Scientist: Which surface of the target does this antibody Fv cover?

Colleague: The target is a DUF2442 domain-containing protein from the Terrabacteria group. The Fv covers strands bearing a tryptophan, the acidic residues around them, and parts of both chain ends. All structures and binding effects here are computed, with nothing measured.

Scientist: The target sequence is: MSSSIVHHPNSPPKATSARVSDEHLVVVLADGRELTVPLAWFDWLASAAPAQRVDLEIVEGGHGIWWPSLDDGLSVAGLMGVSEGD

The starting Fv is: VH: EVQLVESGGGLVQPGGSLRLSCAASGFYFYLYNIHWVRKAPGKGLEWVARIVVMRGSTRYADSVKGRFTISADTSKNTAYLQMNSLRAEDTAVYYCSRTVFNDFYGIDYWGQGTLVTVSS VL: DIQMTQSPSSLSASVGDRVTITCRASQDISNALAWYQEKPGKAPKLLIYSASTLQSGVPSRFSGSRSGTDFTLTISSLQPEDFATYYCQQYYSKTFTFGQGTKVEIK

Numbering is sequential along each chain. H: and L: mark the binder's heavy and light chains, and target residues have no prefix. Give me a call on H:R55Y/H:Y105T: keep, cut, or indifferent?

Colleague: Cut; predicted binding worsens. H:R55 forms a salt bridge with E57 and lies against W66, while H:Y105 just grazes G81. Tyrosine cannot supply the lost charge, but the mutant has no reliable pose, and either change could be responsible.

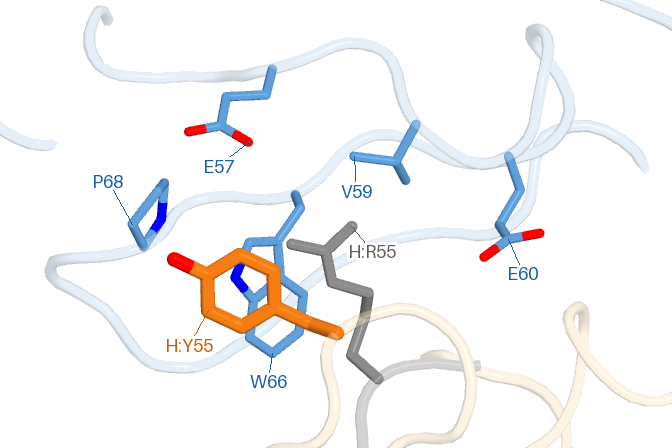
H:R55Y near E57 and W66, with the old side chain gray, the new one orange and target residues blue. Dashes in these pictures mark polar contacts in a single prediction; only those that persist from model to model count as bonds in the text.

Scientist: Categorise H:F101L: affinity-enhancing, affinity-reducing, or affinity-neutral.

Colleague: About neutral in the prediction, so it is not kept. The phenylalanine covers W66, G73, L74 and S75, and leucine retains all but W66. Elsewhere, H:N102 trades G78 for F42, and H:Y32 loses a hydrogen bond to E84. A smaller hydrophobic side chain seems sufficient here.

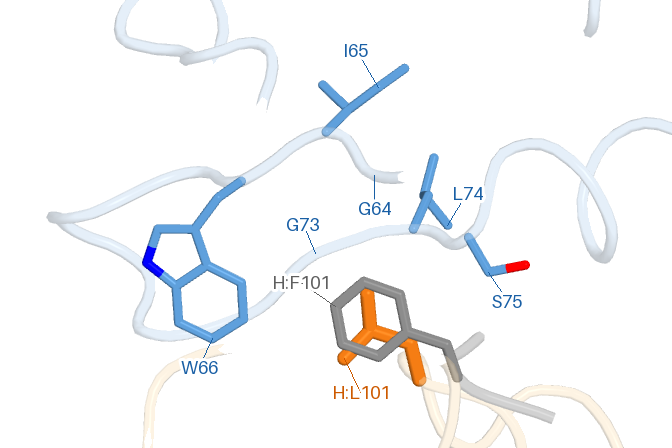
H:F101L beside W66, G73, L74 and S75.

Scientist: Would H:G106Y/L:F96Y disrupt binding?

Colleague: Yes, modelled binding suffers. Neither original residue touches the target consistently, and the mutant's placement is uncertain, so contacts don't explain it. Replacing glycine with a large ring might distort CDR-H3.

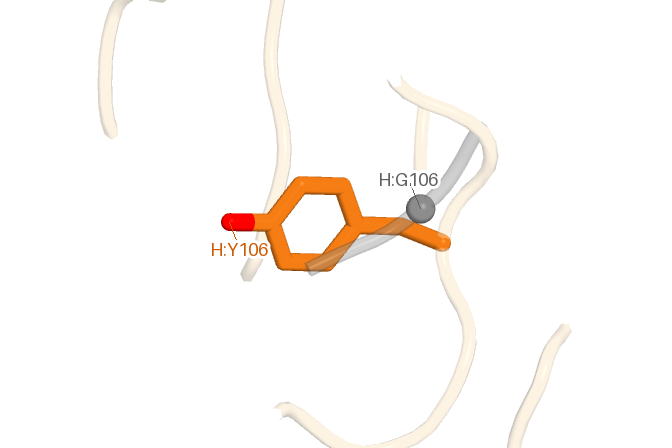
H:G106Y laid onto the parent's pose, with no target residue close enough to draw.

Scientist: Is H:S57T worse at binding than the parent sequence?

Colleague: Yes, it is predicted to be worse. This CDR-H2 serine sits against W66 and hydrogen-bonds to D71. Threonine keeps a hydroxyl, yet no dependable pose emerges. Its extra methyl may crowd the site or turn the hydroxyl away.

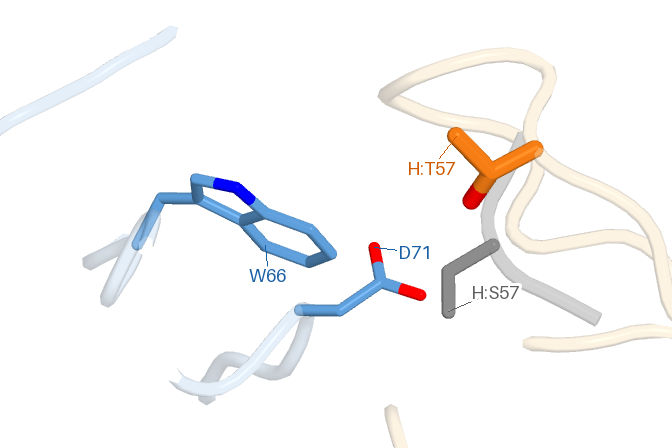
H:S57T beside W66 and D71.

Scientist: Is H:S57Y/H:Y105N a poorer binder than the parent sequence?

Colleague: Yes, a far poorer one by prediction, with no trustworthy pose. A bulky ring replaces the serine at W66 and D71, which fits the idea of a cramped site. Replacing H:Y105, which brushes G81, may contribute too.

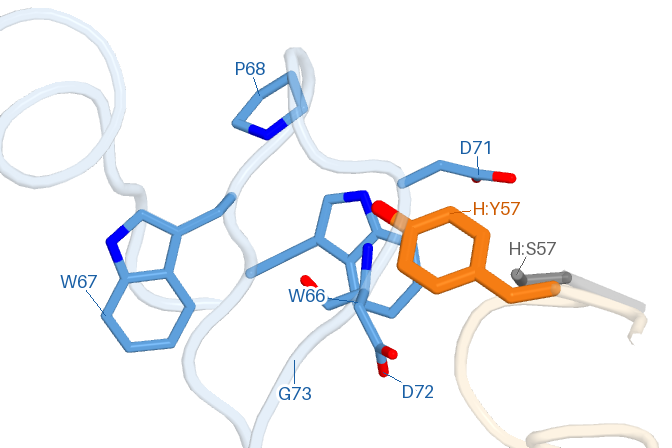
H:S57Y laid onto the parent's pose near W66, D71 and D72.

Scientist: H:R50Y: good idea or bad idea for binding?

Colleague: Bad idea; computed binding drops. H:R50 has no persistent target contact, and the mutant cannot be placed reliably, so the cause is unclear. Its positive charge may suit this acidic surface from a distance.

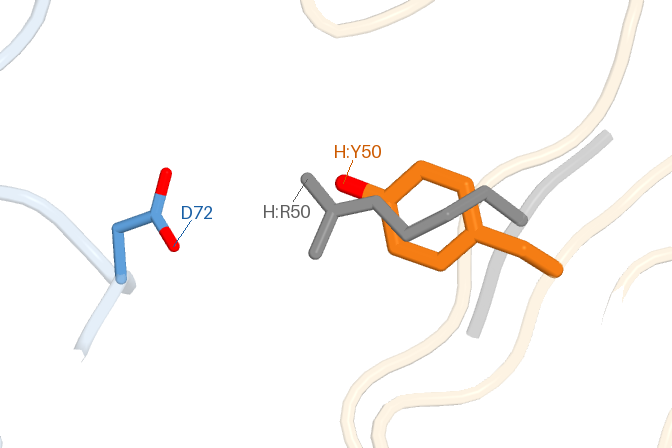
H:R50Y near D72.

Scientist: Keep, cut, or indifferent on H:F27R/H:R55N?

Colleague: Cut; binding is expected to worsen. H:F27 rests on E84, and H:R55 engages E57 and W66. Short, neutral asparagine offers neither a salt bridge nor much nonpolar surface, but the new pose is unresolved and the changes cannot be separated.

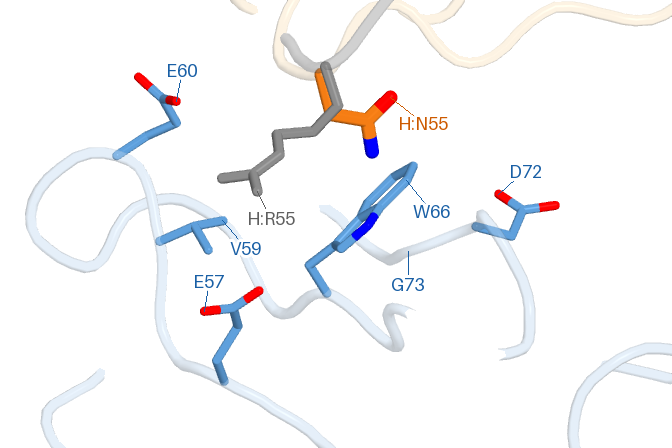
H:R55N laid onto the parent's pose near E57, V59 and W66.

Scientist: How would you categorise H:Y30F/H:R55V/L:S30N?

Colleague: Affinity-enhancing, by prediction, and it becomes the parent sequence. H:F30 keeps E60 and adds H63. H:V55 gives up the E57 salt bridge but nestles against V59 and W66, a plausible hydrophobic match. L:N30 grazes D43, where serine had no stable contact.

The pose also moves: H:R50 forms a salt bridge with D71, L:K94 reaches D71 and H:M54 meets H63, while CDR-H1 loses packing and hydrogen bonds at E84. No single change can take the credit.

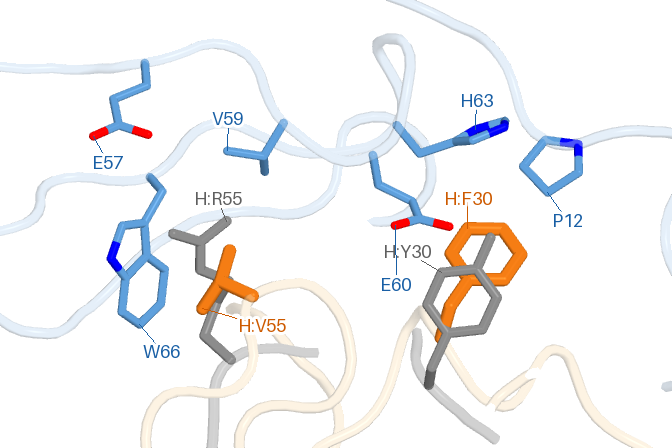
H:R55V and H:Y30F among E57, V59, E60, H63 and W66.

Scientist: Would H:Y28W disrupt binding?

Colleague: No, predicted binding looks undisturbed, and the parent sequence stays. Tyrosine lies on P12, whereas the larger tryptophan spans S11, P12 and E84. H:F30 also reaches P12, yet the added contact brings no clear benefit.

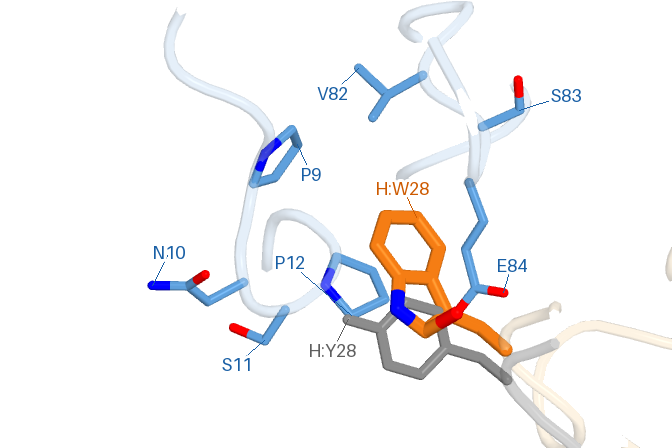
H:Y28W beside S11, P12 and E84.

Scientist: Is H:F30P/L:N30W worse than the parent sequence?

Colleague: No, it is modelled as roughly equivalent, and is not adopted. Proline keeps E60 but loses H63, and L:W30 loses the faint D43 contact. The binder shifts, with H:M54 leaving H63 and H:Y28 moving from P12 to E60 and H63, which may compensate for the missing phenyl ring.

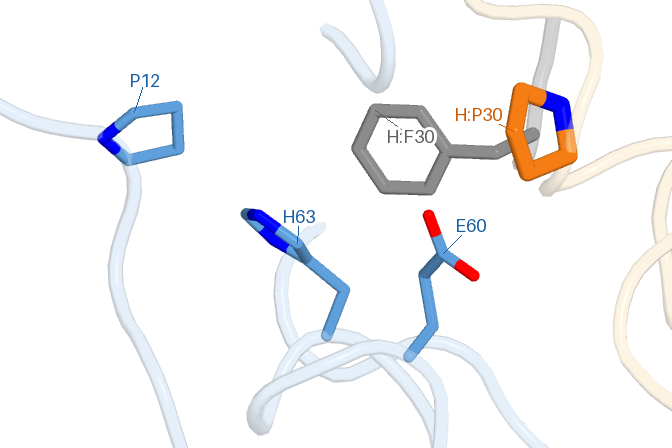
H:F30P near P12, E60 and H63.

Scientist: Is H:L31Y/H:M54N/H:Y105L a poorer binder?

Colleague: Yes, predicted to be much poorer, and without a credible pose. In the parent sequence, H:L31 touches P12, H:M54 stretches across V59, E60, H63 and G64, and H:Y105 has no lasting contact. Swapping flexible, nonpolar methionine for short, polar asparagine is a plausible cost, though it is not isolated.

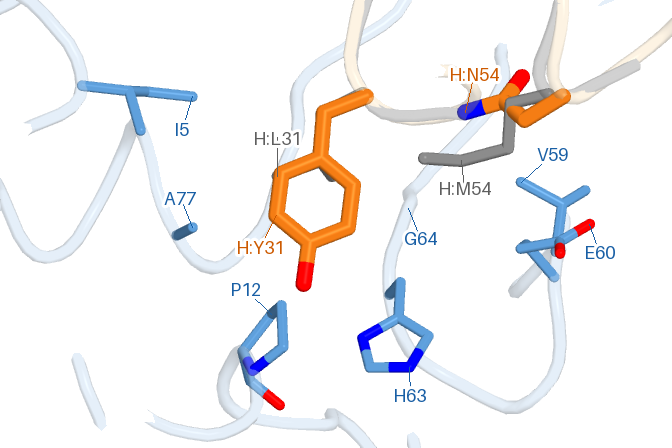
H:L31Y and H:M54N laid onto the parent's pose near P12, V59, E60, H63 and G64.

Scientist: H:Y28W/H:F101L: good idea or bad?

Colleague: Good idea; predicted affinity rises, making this the parent sequence. Where tyrosine touched P12, H:W28 contacts N10, S11, P12, V82 and E84, spanning both ends of the target chain. It hydrogen-bonds to the N10 backbone, and its own backbone bonds to E84. H:L101 keeps G73 and L74 but releases W66 and S75.

Each change was about neutral alone, although H:F101L was tried on the starting sequence. Perhaps the smaller leucine lets the tryptophan settle more fully.

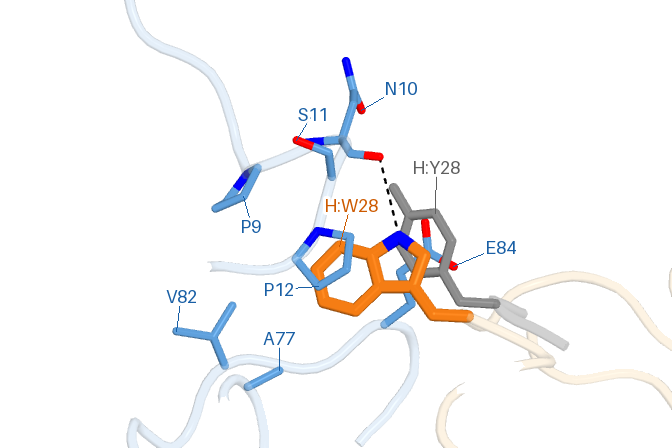
H:Y28W among N10, S11, P12, V82 and E84.

Scientist: Your call on H:F27A/H:Y32R/H:L101I?

Colleague: Cut; computed binding worsens. Alanine loses the packing and backbone hydrogen bond that H:F27 makes with E84. H:R32, replacing a tyrosine that only skims E84, bonds to that residue's backbone and forms a salt bridge with D86. H:I101 and H:N102 gain S75. However, H:W28 loses S11, and H:F30 and H:L31 leave P12, which may outweigh those gains.

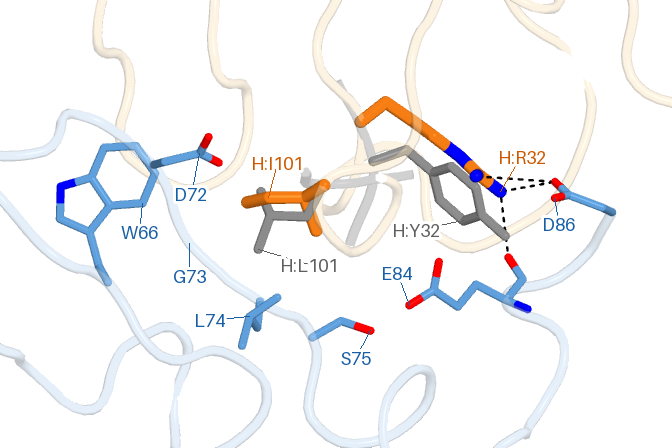
H:L101I and H:Y32R with G73, L74, S75, E84 and D86.

Scientist: Is H:F104M affinity-enhancing, reducing, or neutral?

Colleague: About neutral as modelled, so phenylalanine stays. Neither side chain holds a regular target contact in this background, which fits the flat result.

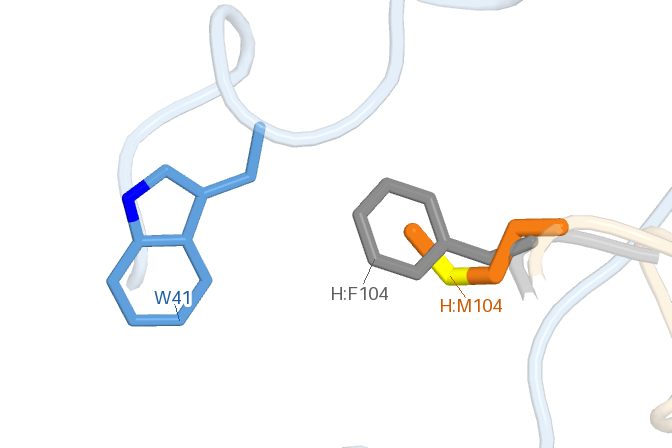
H:F104M near W41.

Scientist: Would H:F27K disrupt binding?

Colleague: No, it enhances predicted binding and is carried forward. Lysine only brushes E84, where phenylalanine packed and made a backbone hydrogen bond. The gains lie elsewhere: H:V2 meets E84, H:Y32 hydrogen-bonds to it, and H:F104 reaches F42, although H:R50 loses its D71 salt bridge. Lysine may let its neighbours resettle around the acidic tail. Charge alone is an uncertain explanation, since arginine here fared worse when paired with H:R55N.

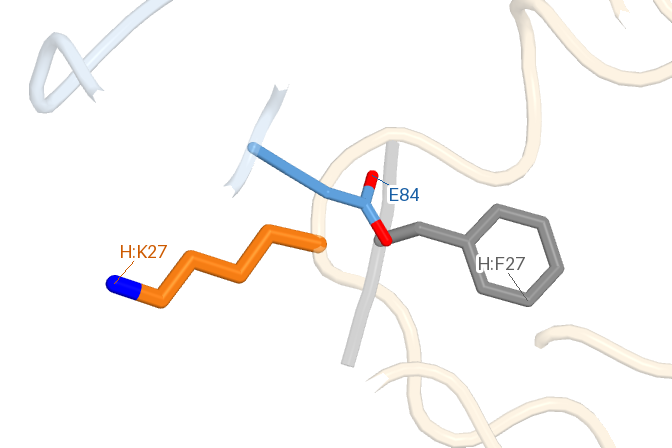
H:F27K beside E84, with the old binder laid onto the new pose.

Scientist: Is H:V55F/H:F104A/L:Y92K worse than the parent sequence?

Colleague: Yes, it is predicted to be worse. H:F55 keeps W66 but trades V59 for G64, G73 and L74. H:A104 loses W41 and F42, while L:K92 touches D43 as tyrosine did. Despite new contacts from H:L31 and H:M54, H:V52 leaves W66, H:F30 leaves E60 and H:W28 leaves A77. Extra bulk at H:55 and lost aromatic packing at H:104 could both matter.

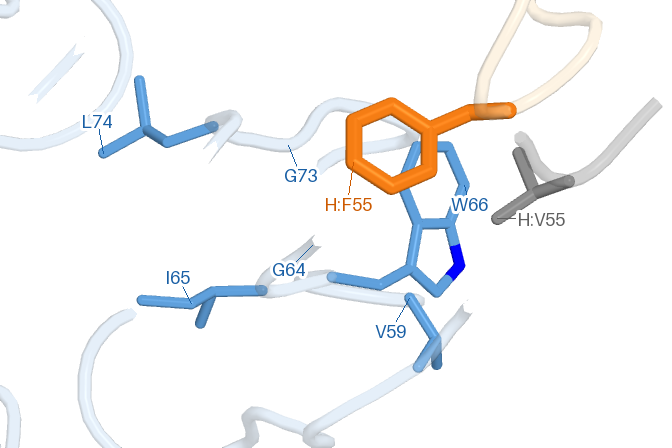
H:V55F among V59, G64, W66, G73 and L74.

Scientist: Which design comes out best overall?

Colleague: The one carrying H:F27K/H:Y28W/H:Y30F/H:R55V/H:F101L/L:S30N. It is predicted to bind far better than the start, with a confidently modelled interface.

Its sequence is: VH: EVQLVESGGGLVQPGGSLRLSCAASGKWFFLYNIHWVRKAPGKGLEWVARIVVMVGSTRYADSVKGRFTISADTSKNTAYLQMNSLRAEDTAVYYCSRTVLNDFYGIDYWGQGTLVTVSS VL: DIQMTQSPSSLSASVGDRVTITCRASQDINNALAWYQEKPGKAPKLLIYSASTLQSGVPSRFSGSRSGTDFTLTISSLQPEDFATYYCQQYYSKTFTFGQGTKVEIK

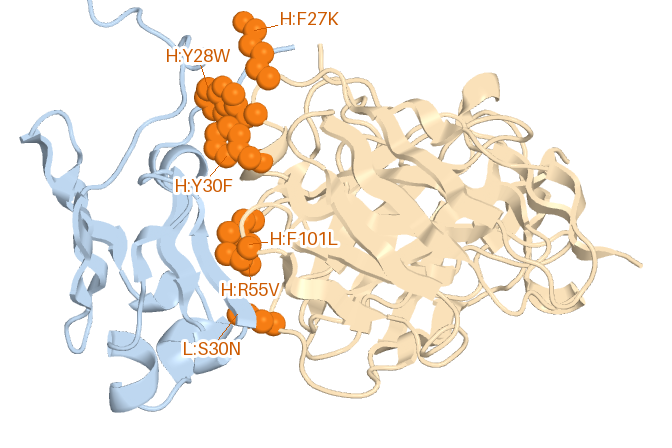
The whole final complex, with the target pale blue, the binder pale orange and side chains that differ from the start as orange spheres.

Scientist: So what does this target want from a binder?

Colleague: The predictions favor a hydrophobic centre with a polar rim. Aliphatic side chains at H:V52, H:M54, H:V55 and H:L101 cover the strands around V59, W66 and L74. A large aromatic, H:W28, bridges the P12 and E84 loops, helping when combined with H:L101. H:F30 and H:L31 join it on P12, and H:F104 meets W41 and F42.

At the rim, they favor a small serine at H:57 bonding to D71, positive H:R59 and L:K94 pairing with D71 and D72, and hydrogen bonds from H:Y32 to E84 and L:N30 to D43. They also prefer lysine to phenylalanine at H:27 and arginine to tyrosine at H:50, despite little direct contact.

They argue against enlarging H:S57 and, less certainly because those changes came in groups, against a short polar residue at H:54, aromatics at H:55, or loosening the hold on P12. Extra contacts or a new salt bridge do not by themselves ensure better predicted binding.